A helical minibinder against the citrate lyase acyl carrier protein

We start with a 65-residue minibinder that lays two helices against the bacterial citrate lyase acyl carrier protein. Every structure and binding outcome here is computed rather than measured.

The target sequence: MVLKTVGVAGTLESSDAMITVEPANQGGIVIDISSSVKRQFGRQIEETVLNTIKELGVENANVKVVDKGALNYALIARTKAAVYRAAESNDYKF

The starting binder: SRKEELEKILKEFEEEEMKKMEELEELKKKGYNPKIIVDMQARLLDIYSKFKSKIEKLIEEEDKQ

Co-folded model of the target and the binder:
Amino acid sequence: MVLKTVGVAGTLESSDAMITVEPANQGGIVIDISSSVKRQFGRQIEETVLNTIKELGVENANVKVVDKGALNYALIARTKAAVYRAAESNDYKF
Amino acid sequence: SRKEELEKILKEFEEEEMKKMEELEELKKKGYNPKIIVDMQARLLDIYSKFKSKIEKLIEEEDKQ
Repeated sequence: MVLKTVGVAGTLESSDAMITVEPANQGGIVIDISSSVKRQFGRQIEETVLNTIKELGVENANVKVVDKGALNYALIARTKAAVYRAAESNDYKF
Repeated sequence: SRKEELEKILKEFEEEEMKKMEELEELKKKGYNPKIIVDMQARLLDIYSKFKSKIEKLIEEEDKQ
């Protein structure tokens, strides 16, 4: 998947997360996490976001996560939405 | 207590959110466009996040009493 622009998904509400995905030419997937539970769960948040982005076929991206205690399924869904928005996907087929 | 009642309502919202997310995920197996399903899931989360946040604020208010 080719990223073309900045994609953003999520909210700053409690129990949610805001994910920003930016294109990058090199350097792999770089994730910057701001979380109220970073010391306890920062590695898990990073792994979840990283694995989700890799599964969508992205090799290089700059990613910012502002986490307010999102559950894992929400974190995954927000990450996917941000990636698709960064790709400017117009492949909506019915 | 009122706090316990609010916590039960919050848990019910989270359970319903998870069910709706799973229902949308199952549509991918039926051949629906994954990108559209992800967008629908994101929109669902937007709605639930707003209401869960309101319930959490009410729970916080109970702790101050």

The binder's first helix gathers Glu17, Met18 and Met21 around target Tyr73. Its second helix sets Val38 and Leu45 against a target helix, pairs Asp46 with target Arg78, and runs on to a polar target loop spanning Glu13 to Asp16. Each trial mutates the current lead, meaning the best design so far, and is judged against it.

Trial 1 combines K35G and D46P on the second helix. Lys35 rests against target Tyr84 and Ser89, and Asp46 forms the salt bridge with target Arg78. By the model, this variant is far less likely to bind, and it has no reliable placement. Glycine and proline both tend to destabilize helices, which may compound the loss of the bridge.

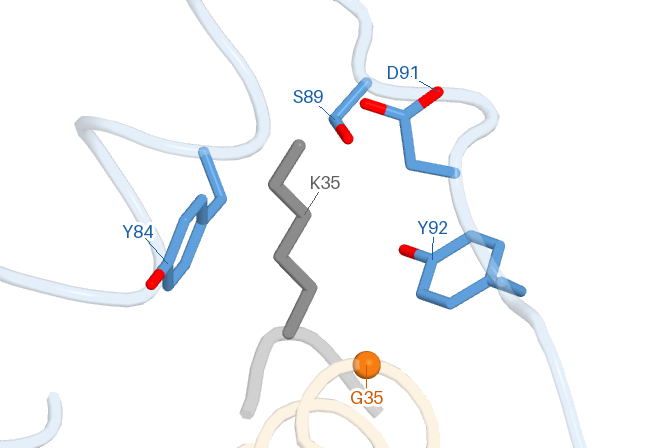
K35G, overlaid on the earlier pose, with the old side chain gray, the new one orange, and target residues including Tyr84 and Ser89 blue. Throughout, dashed lines are the polar contacts of just the one model drawn; the text follows the consensus of the predictions, so the two can differ.

Trial 2 makes D46E alone, lengthening the acid paired with target Arg78. Predicted binding becomes much less likely, and no clear pose emerges. Since the charge is unchanged, the bridge probably depends on aspartate's shorter reach.

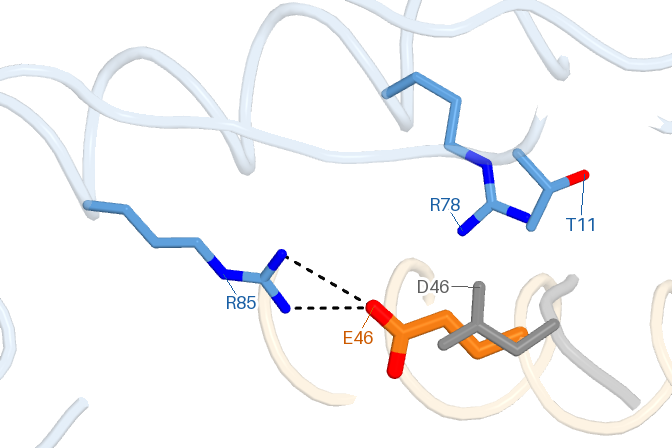
D46E beside target Thr11, Arg78 and Arg85.

Trial 3 is I36W, at a second-helix position with no consistent target contact. The model finds it more likely to bind, so it becomes the current lead. Trp36 only grazes target Tyr92, which hardly explains the gain.

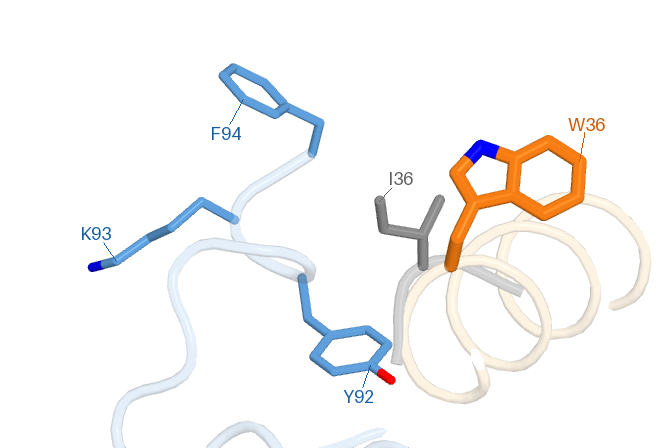
I36W near target Tyr92, Lys93 and Phe94.

Trial 4 brings E17Q, V38Y and K52L. Glu17 hydrogen-bonds to target Tyr73, Val38 nestles among target Lys80, Ala81 and Tyr84, and Lys52 brushes target Ser15. The variant is modelled as far less likely to bind, with its position uncertain. Tyrosine may overfill valine's space, though we cannot separate the mutations.

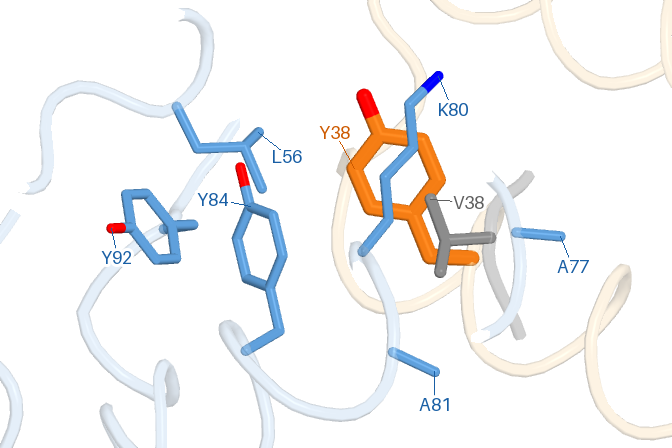
V38Y among target Lys80, Ala81 and Tyr84.

Trial 5, E17W, changes just that hydrogen-bond partner of target Tyr73. The computed chance of binding drops sharply. There is no dependable pose to inspect, but tryptophan is bulky and lacks the oxygens that presumably accept the tyrosine's hydrogen bond.

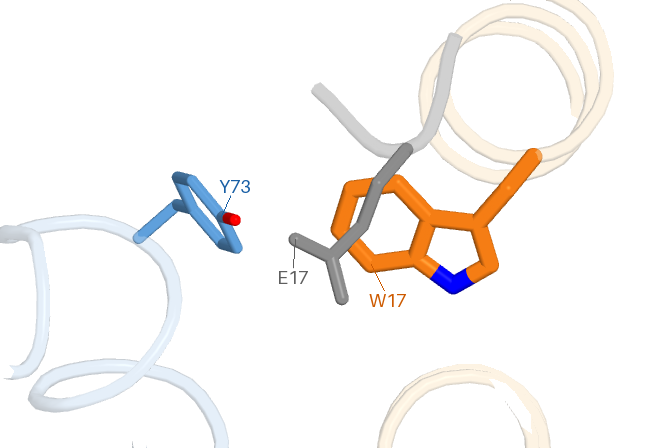
E17W next to target Tyr73.

Trial 6 joins M18I, P34F and E56T. Met18 lies against target Tyr73, Pro34 skims target Tyr84, and Glu56 hydrogen-bonds to target Ser14 and Ser15. Binding is about as likely as before, by the model, and the current lead stays. Ile18 and Phe34 make similar contacts, while Thr56 just brushes Ser14, suggesting that those hydrogen bonds are dispensable.

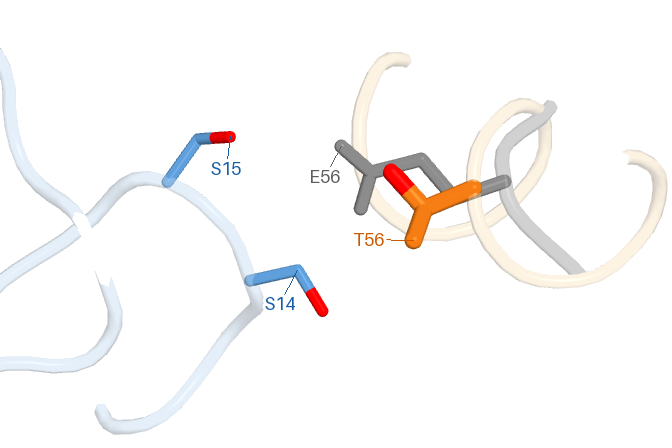
E56T beside target Ser14 and Ser15.

Trial 7 makes M18V, D39K, S49E and E56H. On the target, Met18 meets Tyr73, Asp39 meets Tyr92, Ser49 touches Glu13 and bonds to Asp16, and Glu56 bonds to the two serines. The model rates this far less likely to bind and cannot place it reliably. One suspect is Glu49, which would push negative charge toward an acidic loop.

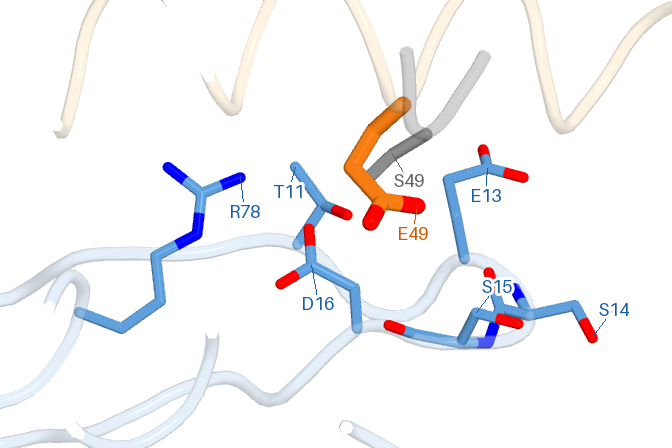
S49E near target Glu13, Asp16 and Arg78.

Trial 8, L45G, removes the side chain lying on target Ala74 and Arg78. Binding is predicted to be much less likely, with no settled pose. Glycine probably leaves a gap in the middle of the interface and loosens the helix.

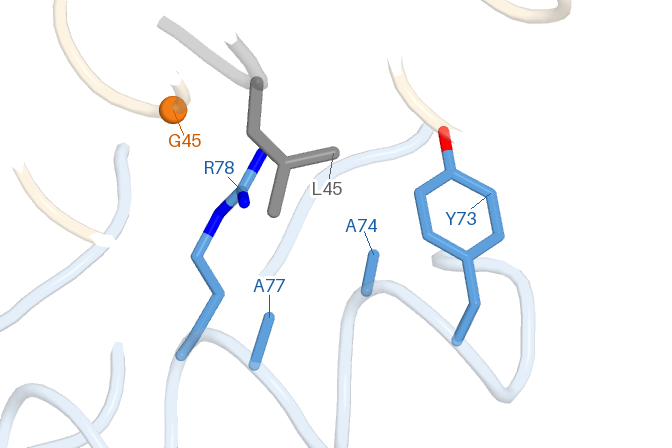
L45G opposite target Ala74, Ala77 and Arg78.

Trial 9 is S53A, at a serine that hydrogen-bonds to target Glu13. The modelled likelihood of binding is essentially unchanged, so the mutation is not kept. Ala53 still leans on Glu13 without the bond. Elsewhere, binder Lys35 and Trp36 gain contacts while Ser49 loses its touch on Glu13, and these shifts may balance out.

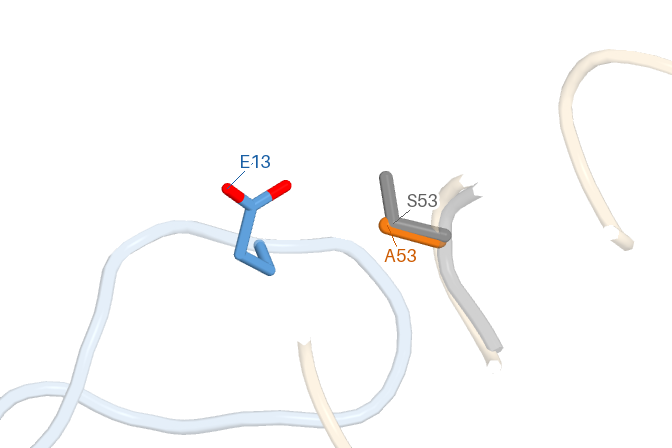
S53A beside target Glu13.

Trial 10 pairs M18V with M21E, replacing both methionines that press on target Tyr73. The pair is far less likely to bind, by the model, and yields no trustworthy pose. The aromatic ring may need nonpolar cover that a short valine and a charged glutamate cannot supply.

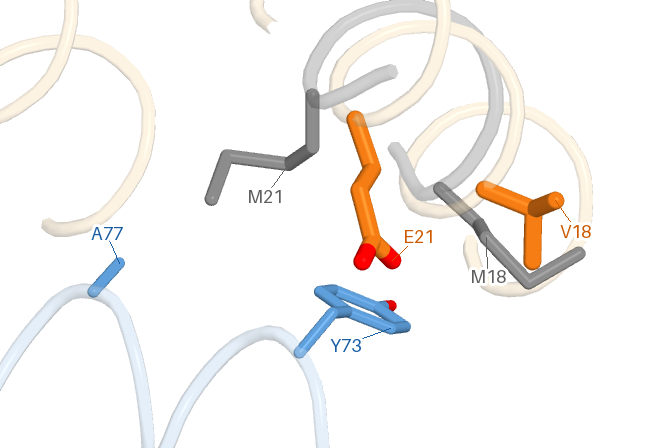
M21E and M18V, overlaid on the earlier pose, near target Tyr73 and Ala77.

Trial 11 combines E25K, W36L, V38T and R43K. Glu25 forms a salt bridge with target Lys80, beside Val38's niche, while Trp36 grazes target Tyr92 and Arg43 rests on target Phe94. Predicted binding is far less likely, and the pose is unresolved. Repulsion between binder Lys25 and target Lys80 is one plausible cause.

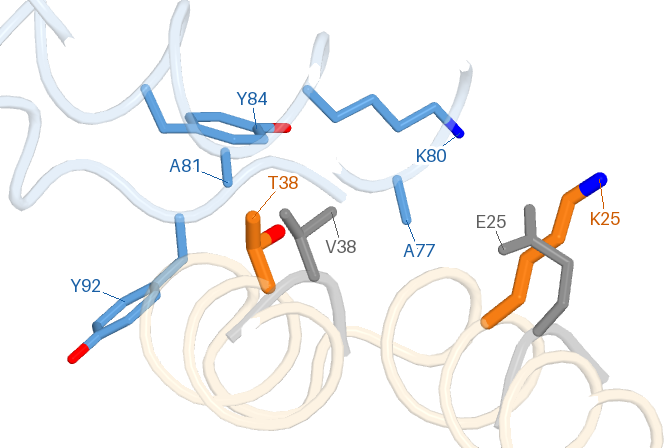
V38T and E25K near target Lys80, Ala81 and Tyr84.

Trial 12, L45W, enlarges the residue over target Ala74 and Arg78. The model judges binding much less likely and finds no convincing fit. Taken with the glycine result, this suggests a space sized for leucine.

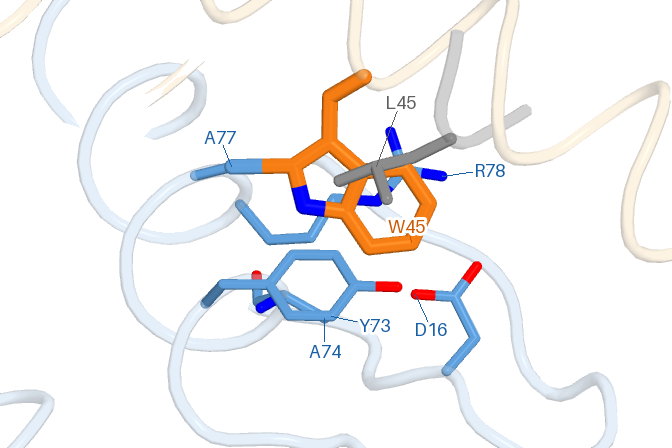
L45W opposite target Ala74, Ala77 and Arg78.

Trial 13 makes E17V, M21I, R43D and L45Q. Glu17 and Met21 flank target Tyr73, Arg43 meets target Phe94, and Leu45 covers target Ala74. The computed likelihood of binding falls steeply, leaving no firm pose. Losing Glu17's hydrogen bond and making position 45 polar could both contribute.

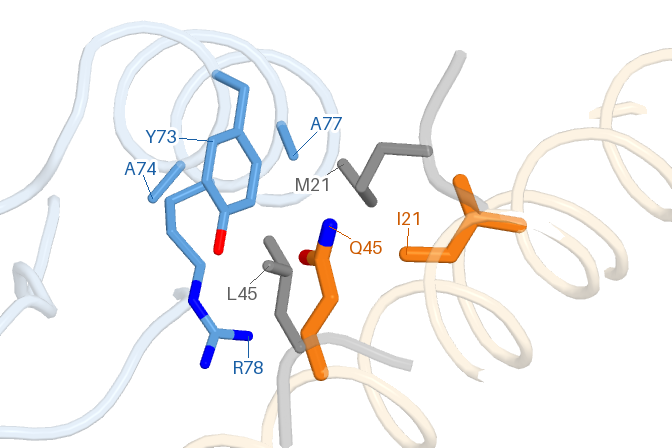
L45Q and M21I near target Tyr73, Ala74 and Arg78.

Trial 14 exchanges acids with E17D and D39E, whose original residues contact target Tyr73 and Tyr92 respectively. This design is more likely to bind, by the model, and both mutations carry forward. Asp17 keeps the hydrogen bond, Glu39 forms a salt bridge with target Arg85, and binder Ser49 bonds to target Thr11 while leaving Glu13. Glutamate's extra reach at 39 may be what helps, although it is not tested alone.

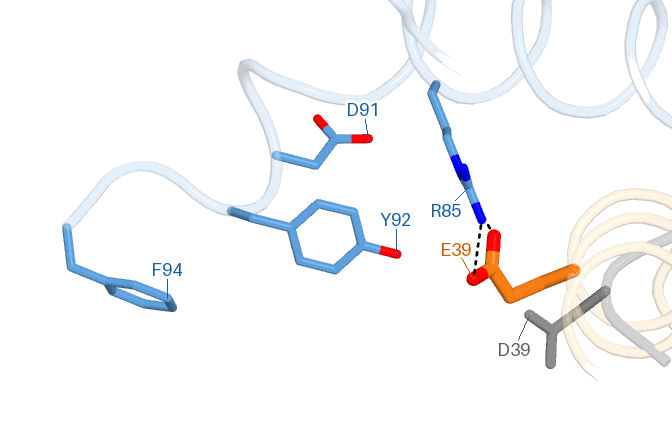
D39E near target Arg85 and Tyr92.

Trial 15 is A42L, where the binder's backbone hydrogen-bonds to target Arg78. Binding becomes far less likely in the prediction, with no assured placement. The helices probably approach too closely here to admit leucine.

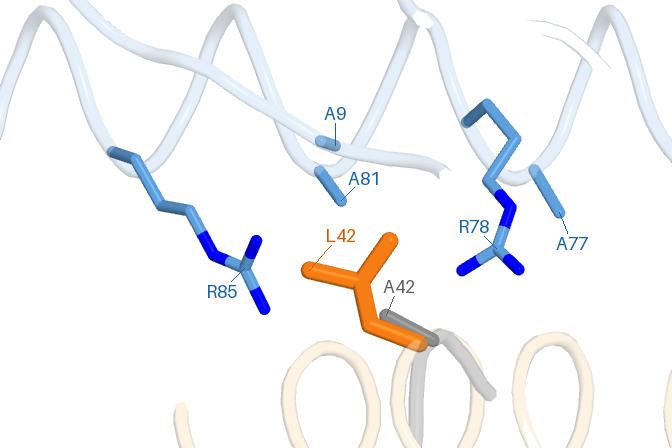
A42L, overlaid on the earlier pose, near target Ala77, Arg78 and Ala81.

Trial 16 brings M18E, W36I, V38A and E56N. Met18 touches target Tyr73, Trp36 now has no stable contact, Val38 sits over target Ala81, and Glu56 bonds to the target serines. The model finds the combination more likely to bind, making it the current lead. Glu18 still lies on Tyr73, the restored Ile36 meets target Tyr92 and Phe94, Ala38 gives up Ala81, and Asn56 touches Ser14 and bonds to Ser15. Binder Glu14, Gln41 and Leu45 also pick up target Leu71, Lys80 and Tyr73 respectively, so the benefit may come from a general resettling.

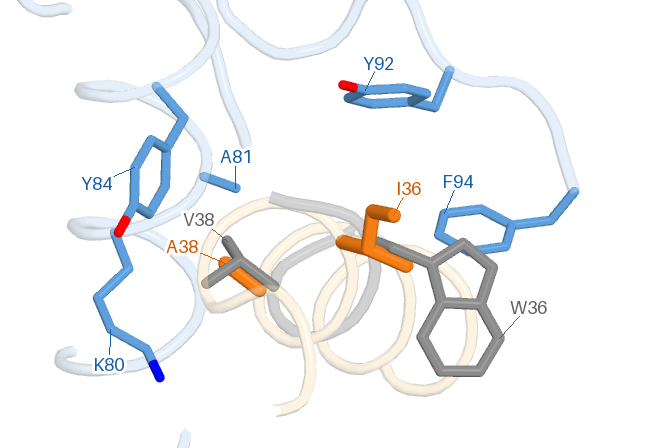
V38A and W36I near target Lys80, Tyr84, Tyr92 and Phe94.

Trial 17 couples F13L with S53A. Binder Phe13 has no lasting target contact, and Ser53 bonds to target Glu13. The predicted chance of binding rises, and both are kept. Leu13 stays off the interface, Ala53 rests on Glu13, and binder Lys35 and Leu45 lose some contact, none of which explains the gain. Because S53A was neutral earlier, Leu13 or the changed background may matter.

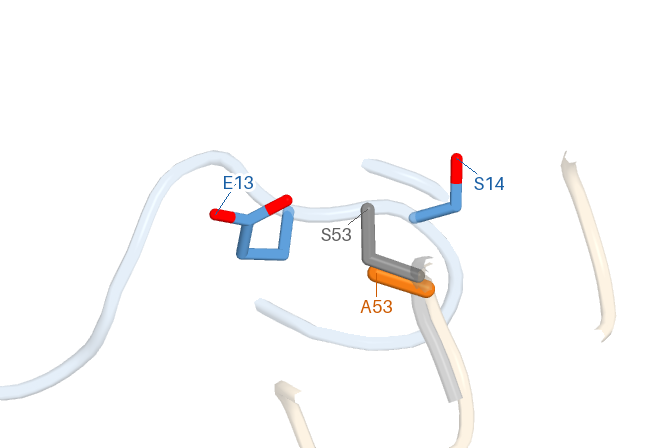
S53A beside target Glu13 and Ser14.

Trial 18 makes E14Q, A38V and L44V. Glu14 lies on target Leu71, Ala38 touches target Lys80 and Tyr84, and Leu44 has no regular target partner. By the model, the variant is more likely to bind, and it takes over as the current lead. Gln14 keeps its contact and Val38 regains target Ala81, though Lys80 loses its bond to binder Gln41 and has binder Lys28 nearby. Fuller packing at 38 may outweigh those costs, but the other mutations could also contribute.

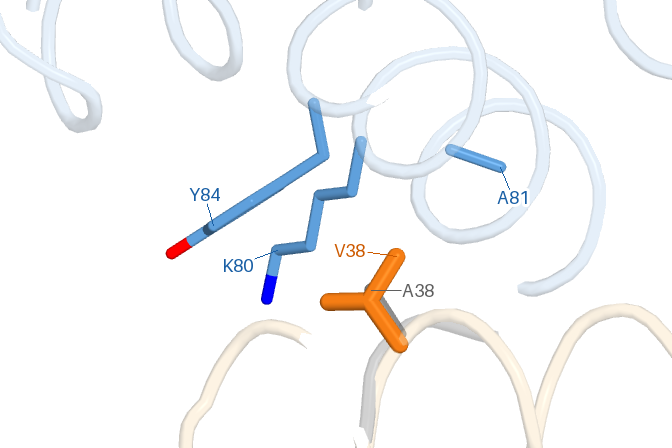
A38V among target Lys80, Ala81 and Tyr84.

Trial 19 combines P34Q, L45F and N56G. Pro34 skims target Tyr84, Leu45 covers target Ala74, Ala77 and Arg78, and Asn56 bonds to target Ser15. Modelled binding is far less likely, and no pose holds up. Phenylalanine may crowd the leucine's space, while glycine could weaken the helix.

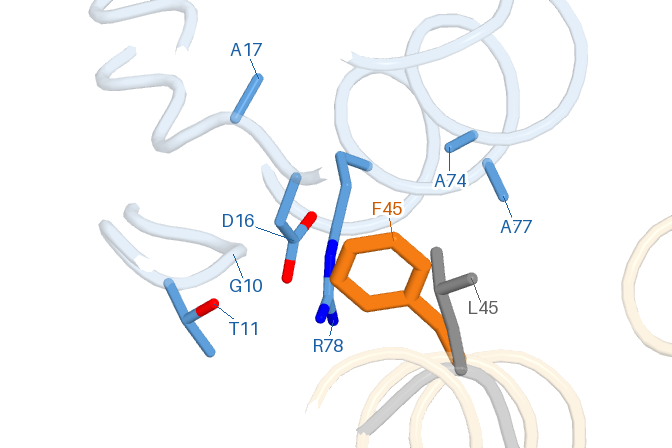
L45F, overlaid on the earlier pose, near target Ala74, Ala77 and Arg78.

The best design overall is therefore the one from trial 18, which the model places confidently and rates far more likely to bind than the start. It carries F13L, E14Q, E17D, M18E, D39E, L44V, S53A and E56N.

Its sequence: SRKEELEKILKELQEEDEKKMEELEELKKKGYNPKIIVEMQARVLDIYSKFKAKINKLIEEEDKQ

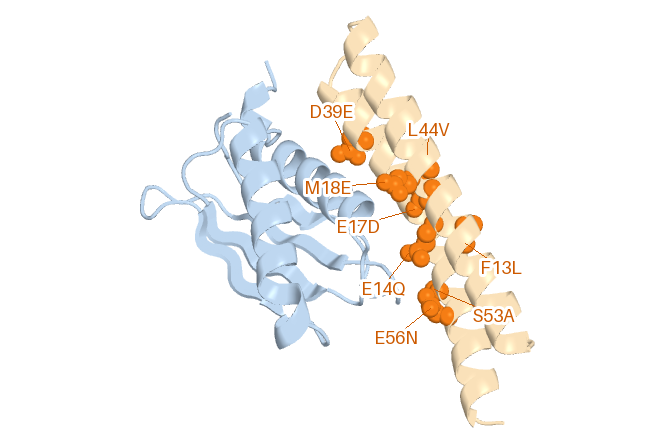
The final complex, with the target pale blue, the binder pale orange, and side chains that differ from the start as orange spheres.

So what does this target want from a binder? The predictions favor a closely fitted nonpolar center on the second helix: Leu45, a small Ala42, and valine or alanine at 38. Around it they favor acids facing the target's basic residues, with Asp46 at Arg78, Glu39 at Arg85 and Glu25 at Lys80. Target Tyr73 appears best served by an acid at binder position 17 and methionine at 21, and the target's polar loop by a small Ser49, though the evidence for 21, 25, 38, 39 and 49 comes from combined mutations. Binder positions 18, 53 and 56 are more forgiving. The predictions argue against bulk at 17 or 42 and probably 38, against lengthening Asp46, and against replacing Leu45 with anything tiny, aromatic or polar.